# Designing a minibinder against an antibiotic biosynthesis monooxygenase

This site on an antibiotic biosynthesis monooxygenase from the Terrabacteria group poses a mixed chemical problem. Aromatic rings and a methionine sit among positively charged side chains, on a helical surface beside strands. A binder has to bury the greasy parts without stranding the charges. All structures and outcomes here are computed, and no affinity is measured.

Target: MYTVMNRIEVTEGMAEGFEKGFSASMNATLPGVPGLLRSTLLRPAKPGQPYVSVMEFTDEDAFRAWMGSESFRAAHKGAAENPTTGASVVETFDTVTEIAG

Starting binder: GPPIETEAELQEALDELADLAAEGDVDGVIDRLDEAFEDAGTNIEFKFDILDKALYLAARAKKNRKRMLDRVFELAKEVFFNN

The predicted pose of the binder on its target:
């Protein structure tokens, strides 16, 4: 399993608009993406922490296939049309251990 | 390099990438790709067009395909996260 975390700083006062816009994009573009197992948007529990978008793929090749897809392009086409967020940091991971609850 | 702000400037960059790839000049392709990506500034549609062209060329490369693909996808991650 290949996990992609996008840590997104959201300007104070823009949280509701960001959540609405980001969630709408997720719903419009991600269902049916090959090899995408789950996608979640996490609201920070404490002031000063970023939002985190977590995407879980079967493998890195599935993530690369998504980045080359129309789904990826569609998800980012509206970036220039939406409220500006602060800096974001992407990190990628291979799963070492997984325990199902 | 100078900004890529028009479709004609974009097409010139895409043609240069194709010429370098046809010559088998992988270092040249990567350098021009990095330059074109920077020159597109905040124009995400131009960045996607550059990435699409680079991906097309990399998929057809006889040598150094992995190296070209790795760079293309590193830049694609930047689009995803830096808008």
């Amino acid at each position: 399993m290949y996990t992609v975390m996008n840590r997104i700083e959201v300007t104070e006062g823009m949280a509701e608009g960001f959540e609405k816009g980001f969630s709408a994009s997720m719903n419009a573009t991600l269902p049916g993406v090959p090899g995408l197992l789950r996608s979640t948007l996490l609201r920070p529990a404490k002031p000063g922490q970023p939002y985190v978008s977590v995407m879980e793929f079967t493998d890195e090749d599935a993530f690369r296939a998504w980045m080359g897809s129309e789904s990826f392009r569609a998800a980012h086409k509206g970036a220039a049309e939406n409220p500006t967020t602060g800096a974001s940091v992407v990190e990628t991971f291979d799963t070492v251990t997984e325990i199902a609850g | 390099g100078p900004p890529i702000e028009t479709e004609a400037e974009l097409q010139e960059a895409l043609d240069e990438l194709a010429d370098l790839a046809a010559e088998g000049d992988v270092d040249g392709v990567i350098d021009r790709l990095d330059e074109a990506f920077e020159d597109a500034g905040t124009n995400i549609e131009f960045k996607f067009d550059i990435l699409d062209k680079a991906l097309y060329l990399a998929a057809r490369a006889k040598k150094n395909r992995k190296r070209m693909l790795d760079r293309v996808f590193e830049l694609a991650k930047e689009v995803f996260f830096n808008n």

The 83-residue binder engages through helices 3 and 4. On helix 3, F48 lies against target F72, R73 and H76, and D52 pairs with target R73. On helix 4, D70 pairs with target R64, F73 covers target R64 and M67, and F80 and F81 reach toward the strands. Mutations always refer to the binder, and each trial is compared with the working design, the best so far.

## Trial 1: E45Q/D49I/D70N

E45Q/D49I/D70N gives a large predicted loss. The mutations remove acids beside target K77, R73 and R64, including the one forming the R64 salt bridge. The variant has no reliable placement, so lost charge complementarity is a plausible but unconfirmed cause.

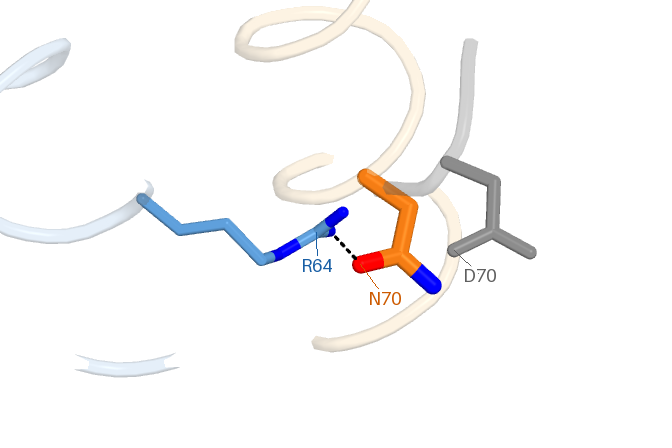
D70N beside target R64, with the old side chain gray, the new one orange and target residues blue. Only one of the repeated predictions is pictured each time, with dashes for its possible hydrogen bonds; a bond that most other predictions lack is treated as absent in the text.

## Trial 2: E45R/D52Y/F73Y

E45R/D52Y/F73Y also scores far below the starting design. In helix 3, E45R puts a positive charge near target K77, and D52Y removes a salt-bridge partner of target R73. F73Y adds a hydroxyl to the ring over target R64 and M67. No dependable complex emerges to separate these effects.

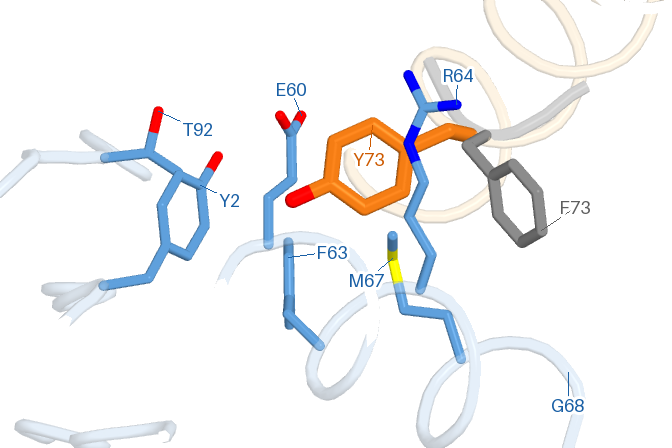
F73Y laid onto the earlier design's pose, near target F63, R64 and M67.

## Trial 3: A8E/L69K/N82S

With A8E/L69K/N82S, predicted affinity rises sharply, and this becomes the working design. Position 8, in helix 1, makes no lasting target contact. Before and after, position 69 in helix 4 only grazes target R64, and loop position 82 grazes target S88. Binder F81 gains contact with target F63, while binder F48 loses a backbone hydrogen bond to target R73. These small changes do not explain the gain.

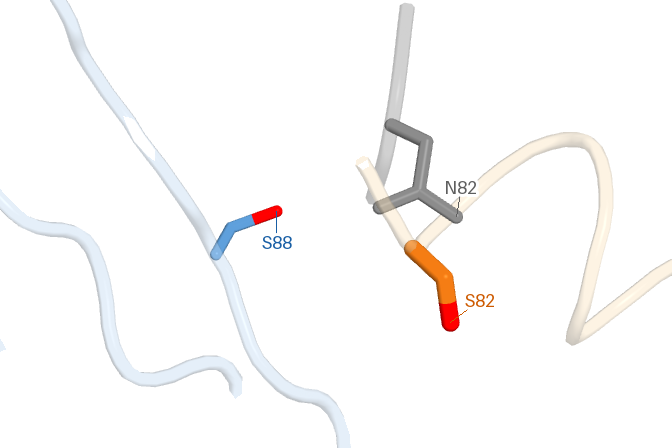
N82S next to target S88.

## Trial 4: K77I

K77I leaves predicted affinity about level and is not kept. The helix 4 lysine rests against target F63, while isoleucine reaches target F63, M67 and V90. A branched hydrocarbon suits that nonpolar patch, but the broader contact brings no clear benefit here.

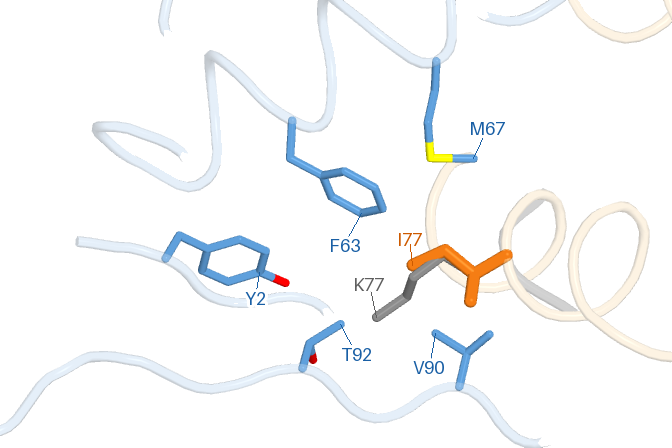
K77I among target F63, M67 and V90.

## Trial 5: F73Y/A76L/F81I

F73Y/A76L/F81I underperforms badly in silico. In helix 4, Y73 keeps the contacts with target R64 and M67, and L76 reaches target M67 and F72 where alanine hardly touched. I81 retains target V90 and the backbone hydrogen bond to target S88, but gives up target F63, W66 and F72, and the binder shifts. Losing the ring from that aromatic cluster is a likely contributor.

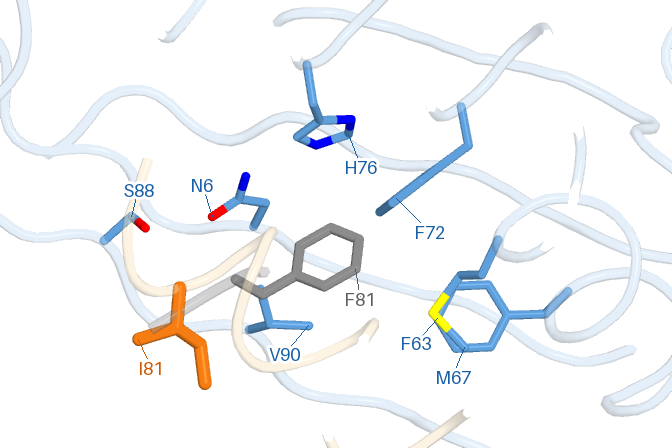
F81I with target F63, F72, S88 and V90.

## Trial 6: F48L/F81L/N83P

F48L/F81L/N83P brings a large predicted loss. L48 holds target F72 and R73 but lets go of H76. L81 leaves the aromatic cluster for target A79, and loop residue P83 settles against target T85. The binder moves, and its F80 loses a backbone hydrogen bond to target H76. Leucine may be too small to replace these rings, though the proline confounds the comparison.

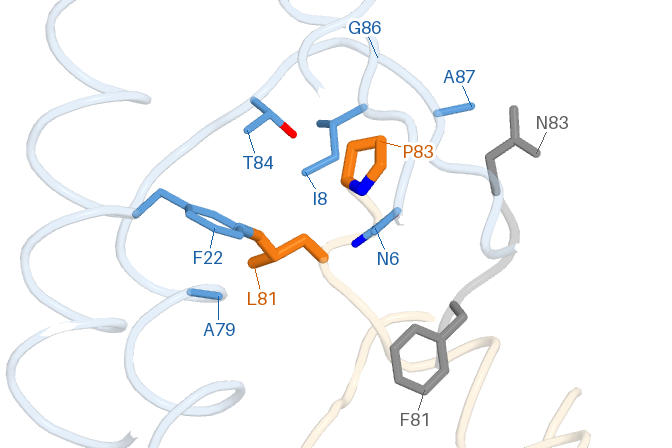
F81L and N83P near target A79, T84 and G86, with the old binder laid onto the new pose.

## Trial 7: L51F

L51F scores above the working design and replaces it. The helix 3 leucine only brushes target M67 and F72, whereas phenylalanine sits properly against M67. Methionine's polarizable sulfur pairs well with aromatic rings, so better coverage of this side chain probably accounts for the gain.

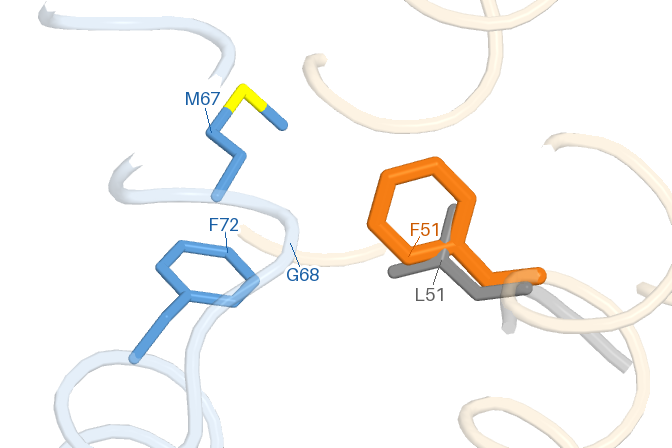
L51F beside target M67, G68 and F72.

## Trial 8: F51W/L55H/D70Y

Predicted affinity falls steeply with F51W/L55H/D70Y. The mutations enlarge the ring on target M67, put a polar ring near target G68 and remove the acid paired with target R64. Crowding or the missing salt bridge could be responsible, but the modelled placement is too uncertain to tell.

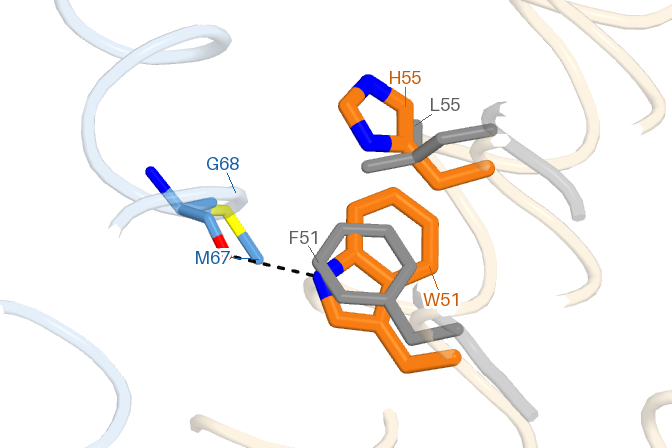
F51W and L55H near target M67 and G68.

## Trial 9: L55Q/F73V/S82F

L55Q/F73V/S82F scores far below the working design, with no trustworthy binding geometry. Positions 55 and 82 had only marginal contacts, with target G68 and S88. F73V is the more obvious suspect, because valine offers much less surface to cover target R64 and M67.

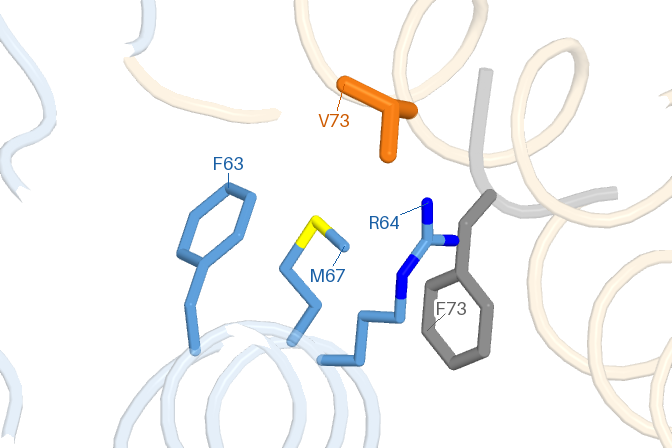
F73V facing target F63, R64 and M67.

## Trial 10: N83Q

N83Q makes no appreciable predicted difference and is dropped. At the binder's C-terminus, both amides just skim target G86, A87 and S88, so the extra methylene finds nothing new.

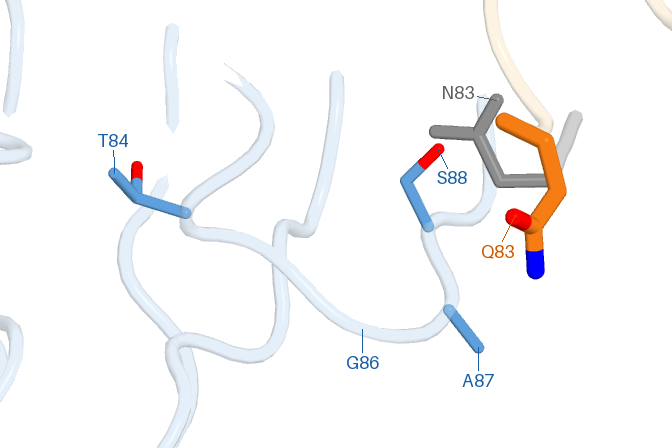
N83Q alongside target G86, A87 and S88.

## Trial 11: L55F/F73V/A76R

For L55F/F73V/A76R, the predicted loss is large. The ring at binder position 73 is again removed, while bulkier side chains replace light contacts with target G68 and M67. Arginine seems a poor match for that methionine, but without a credible complex the blame cannot be divided.

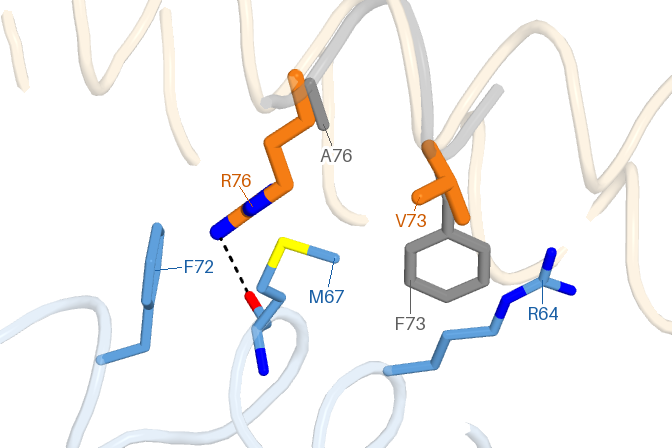
F73V and A76R near target R64, M67 and F72.

## Trial 12: F73D

F73D alone sharply lowers predicted affinity. The aspartate forms a salt bridge with target R64, but binder D70 loses its own, so one ion pair merely replaces another. The ring's cover over target R64 and M67 disappears, and binder K77 loses target F63 and M67. Added helix 3 contacts do not compensate, which suggests that position 73 needs nonpolar bulk.

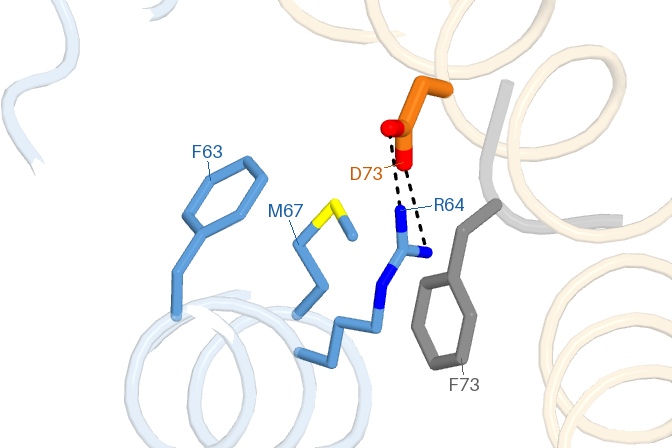
F73D with target F63, R64 and M67.

## Trial 13: D52E/F73Y/N83R

D52E/F73Y/N83R scores about even with the working design and is not adopted. E52 preserves the salt bridge to target R73, and Y73 still covers target R64 and M67. R83 has no persistent contact, and binder E45 loses a salt bridge to target K77. Tyrosine can evidently be accommodated at 73, so the losses in trials 2 and 5 more likely involve its companion mutations.

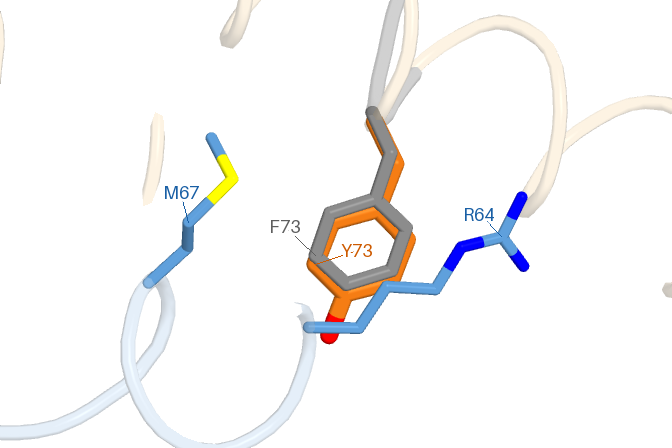
F73Y against target R64 and M67.

## Trial 14: F48Q/K77M/F80Y

F48Q/K77M/F80Y underperforms in silico by a wide margin. Q48 retains target R73 but abandons F72 and H76. M77 matches the lysine's contacts with target F63 and M67. Y80 lies against target F72 and H76 without the former backbone hydrogen bond, and binder F81 loses target F63. Replacing the ring at 48 with a polar amide is a plausible cost.

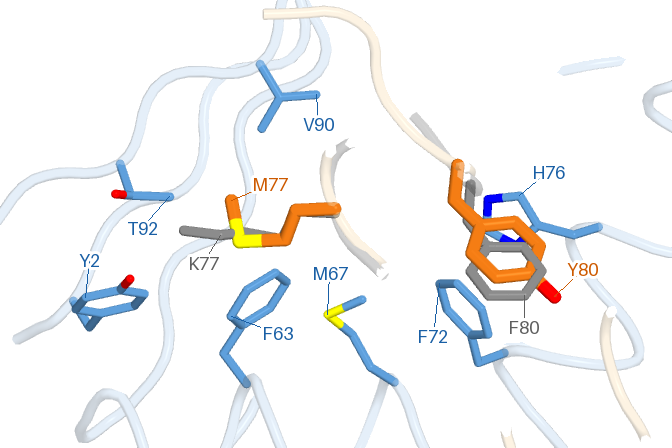
K77M and F80Y among target F63, M67, F72 and H76.

## Trial 15: D49N/F80V/F81S

D49N/F80V/F81S produces a large predicted loss and a different binding arrangement. N49 trades the salt bridge with target R73 for contact and a backbone hydrogen bond with target V90. V80 moves from target F72 to A65 and G68, and S81 makes no sustained contact. Removing both rings and the acid probably leaves too little to hold the original orientation.

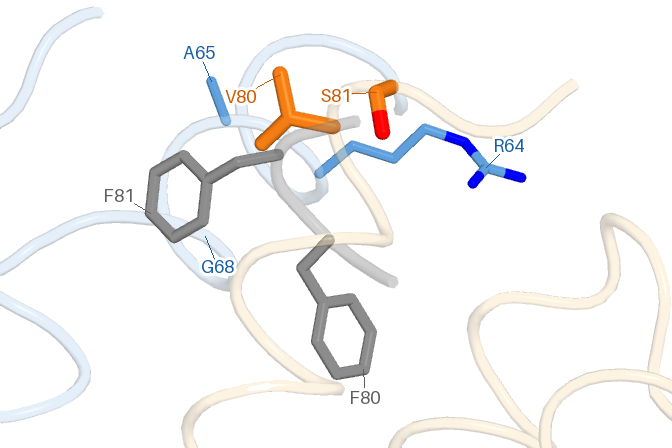
F81S and F80V with target R64, A65 and G68, the old binder laid onto the new pose.

## Trial 16: F48D/D49E/D52Y

F48D/D49E/D52Y scores far lower, and its position on the target is unresolved. All three mutations surround target R73. D49E keeps its charge, but D52Y removes an ion pair, and F48D puts a carboxylate where a ring met target F72 and H76. Burying that charge would probably be costly.

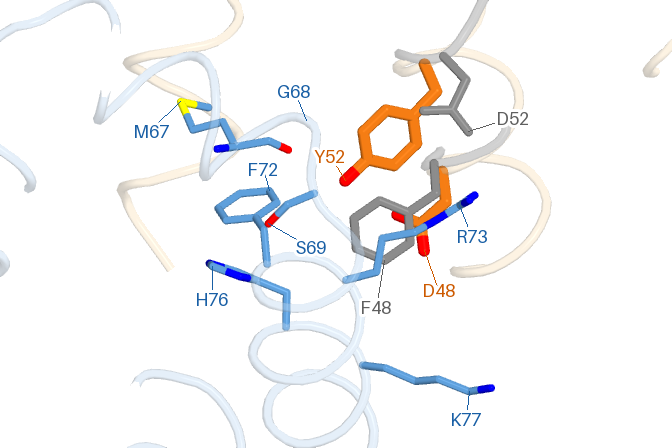
F48D and D52Y laid onto the earlier design's pose, near target F72, R73 and H76.

## Trial 17: V29F/K69E/K77M

Predicted affinity holds steady with V29F/K69E/K77M, so the working design stays. Position 29, in helix 2, remains off the interface, and position 69 only brushes target R64 with either charge. M77 adds target V90 to F63 and M67, with no clear net benefit.

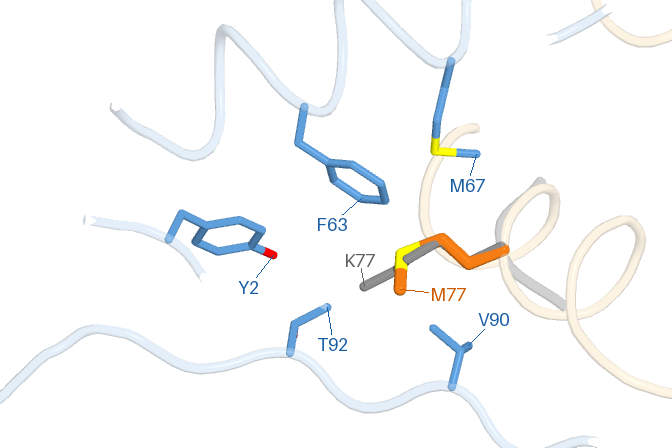
K77M near target F63, M67 and V90.

## Trial 18: D49Y/K69D/F80L

D49Y/K69D/F80L causes a steep fall in predicted affinity. Y49 gives up the salt bridge to target R73. D69 pairs with target R64 but approaches the like-charged target E60, while L80 meets target F72, A75 and H76. The binder shifts, and its E45 and D70 lose their salt bridges too. Disrupted charge pairing may outweigh the new contacts.

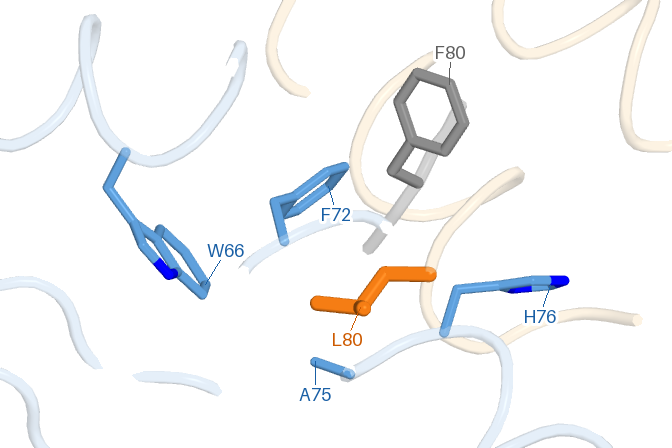
L80, from the F80L mutation, with target W66, F72, A75 and H76.

## Trial 19: L55I/A59E/K77I

L55I/A59E/K77I outperforms the working design in silico and is kept. In helix 3, position 55 still only grazes target G68, and position 59 stays clear of the target. I77 adds target V90 to F63 and M67. Since K77I alone was neutral in trial 4, before L51F, the gain cannot be assigned to it alone.

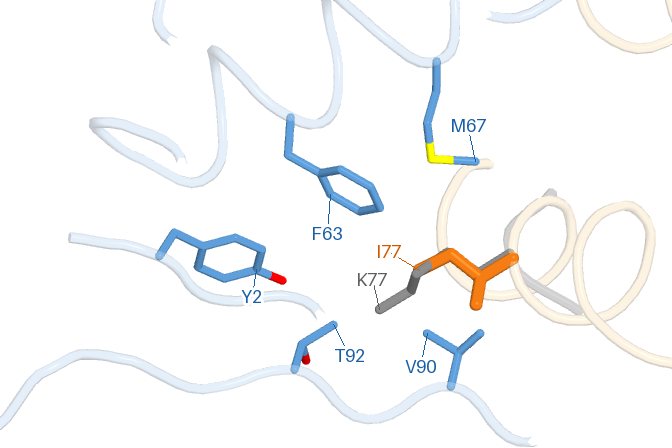
K77I with target F63, M67 and V90.

## What the target wants from a binder

The best design comes from trial 19 and carries A8E/L51F/L55I/A59E/L69K/K77I/N82S. It scores far above the start, with a confidently predicted interface.

Final binder: GPPIETEEELQEALDELADLAAEGDVDGVIDRLDEAFEDAGTNIEFKFDIFDKAIYLAERAKKNRKRMKDRVFELAIEVFFSN

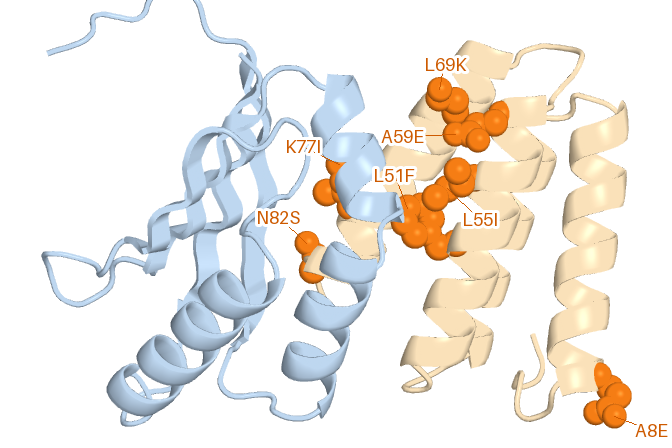
The final complex, with the target pale blue, the binder pale orange and side chains that differ from the start as orange spheres.

The predictions favor an aromatic core. Target M67 is best covered by binder F51 and a ring at 73, where tyrosine also appears tolerated. These positions have the clearest evidence, from single mutations. Binder F48 and F80 meet target F72, while binder F81 lies among target W66, F72, H76 and V90 and makes a backbone hydrogen bond to target S88. Binder position 77 accepts isoleucine, methionine or lysine over target F63 and M67.

Around that core, the predictions favor acids: binder E45 for target K77, D49 and D52 for target R73, and D70 for target R64. Glutamate also appears acceptable at 52.

They disfavor shrinking the core rings, replacing them with polar or charged groups, and removing those acids, although most of this evidence comes from combined mutations. A new salt bridge is not predicted to make up for lost aromatic cover.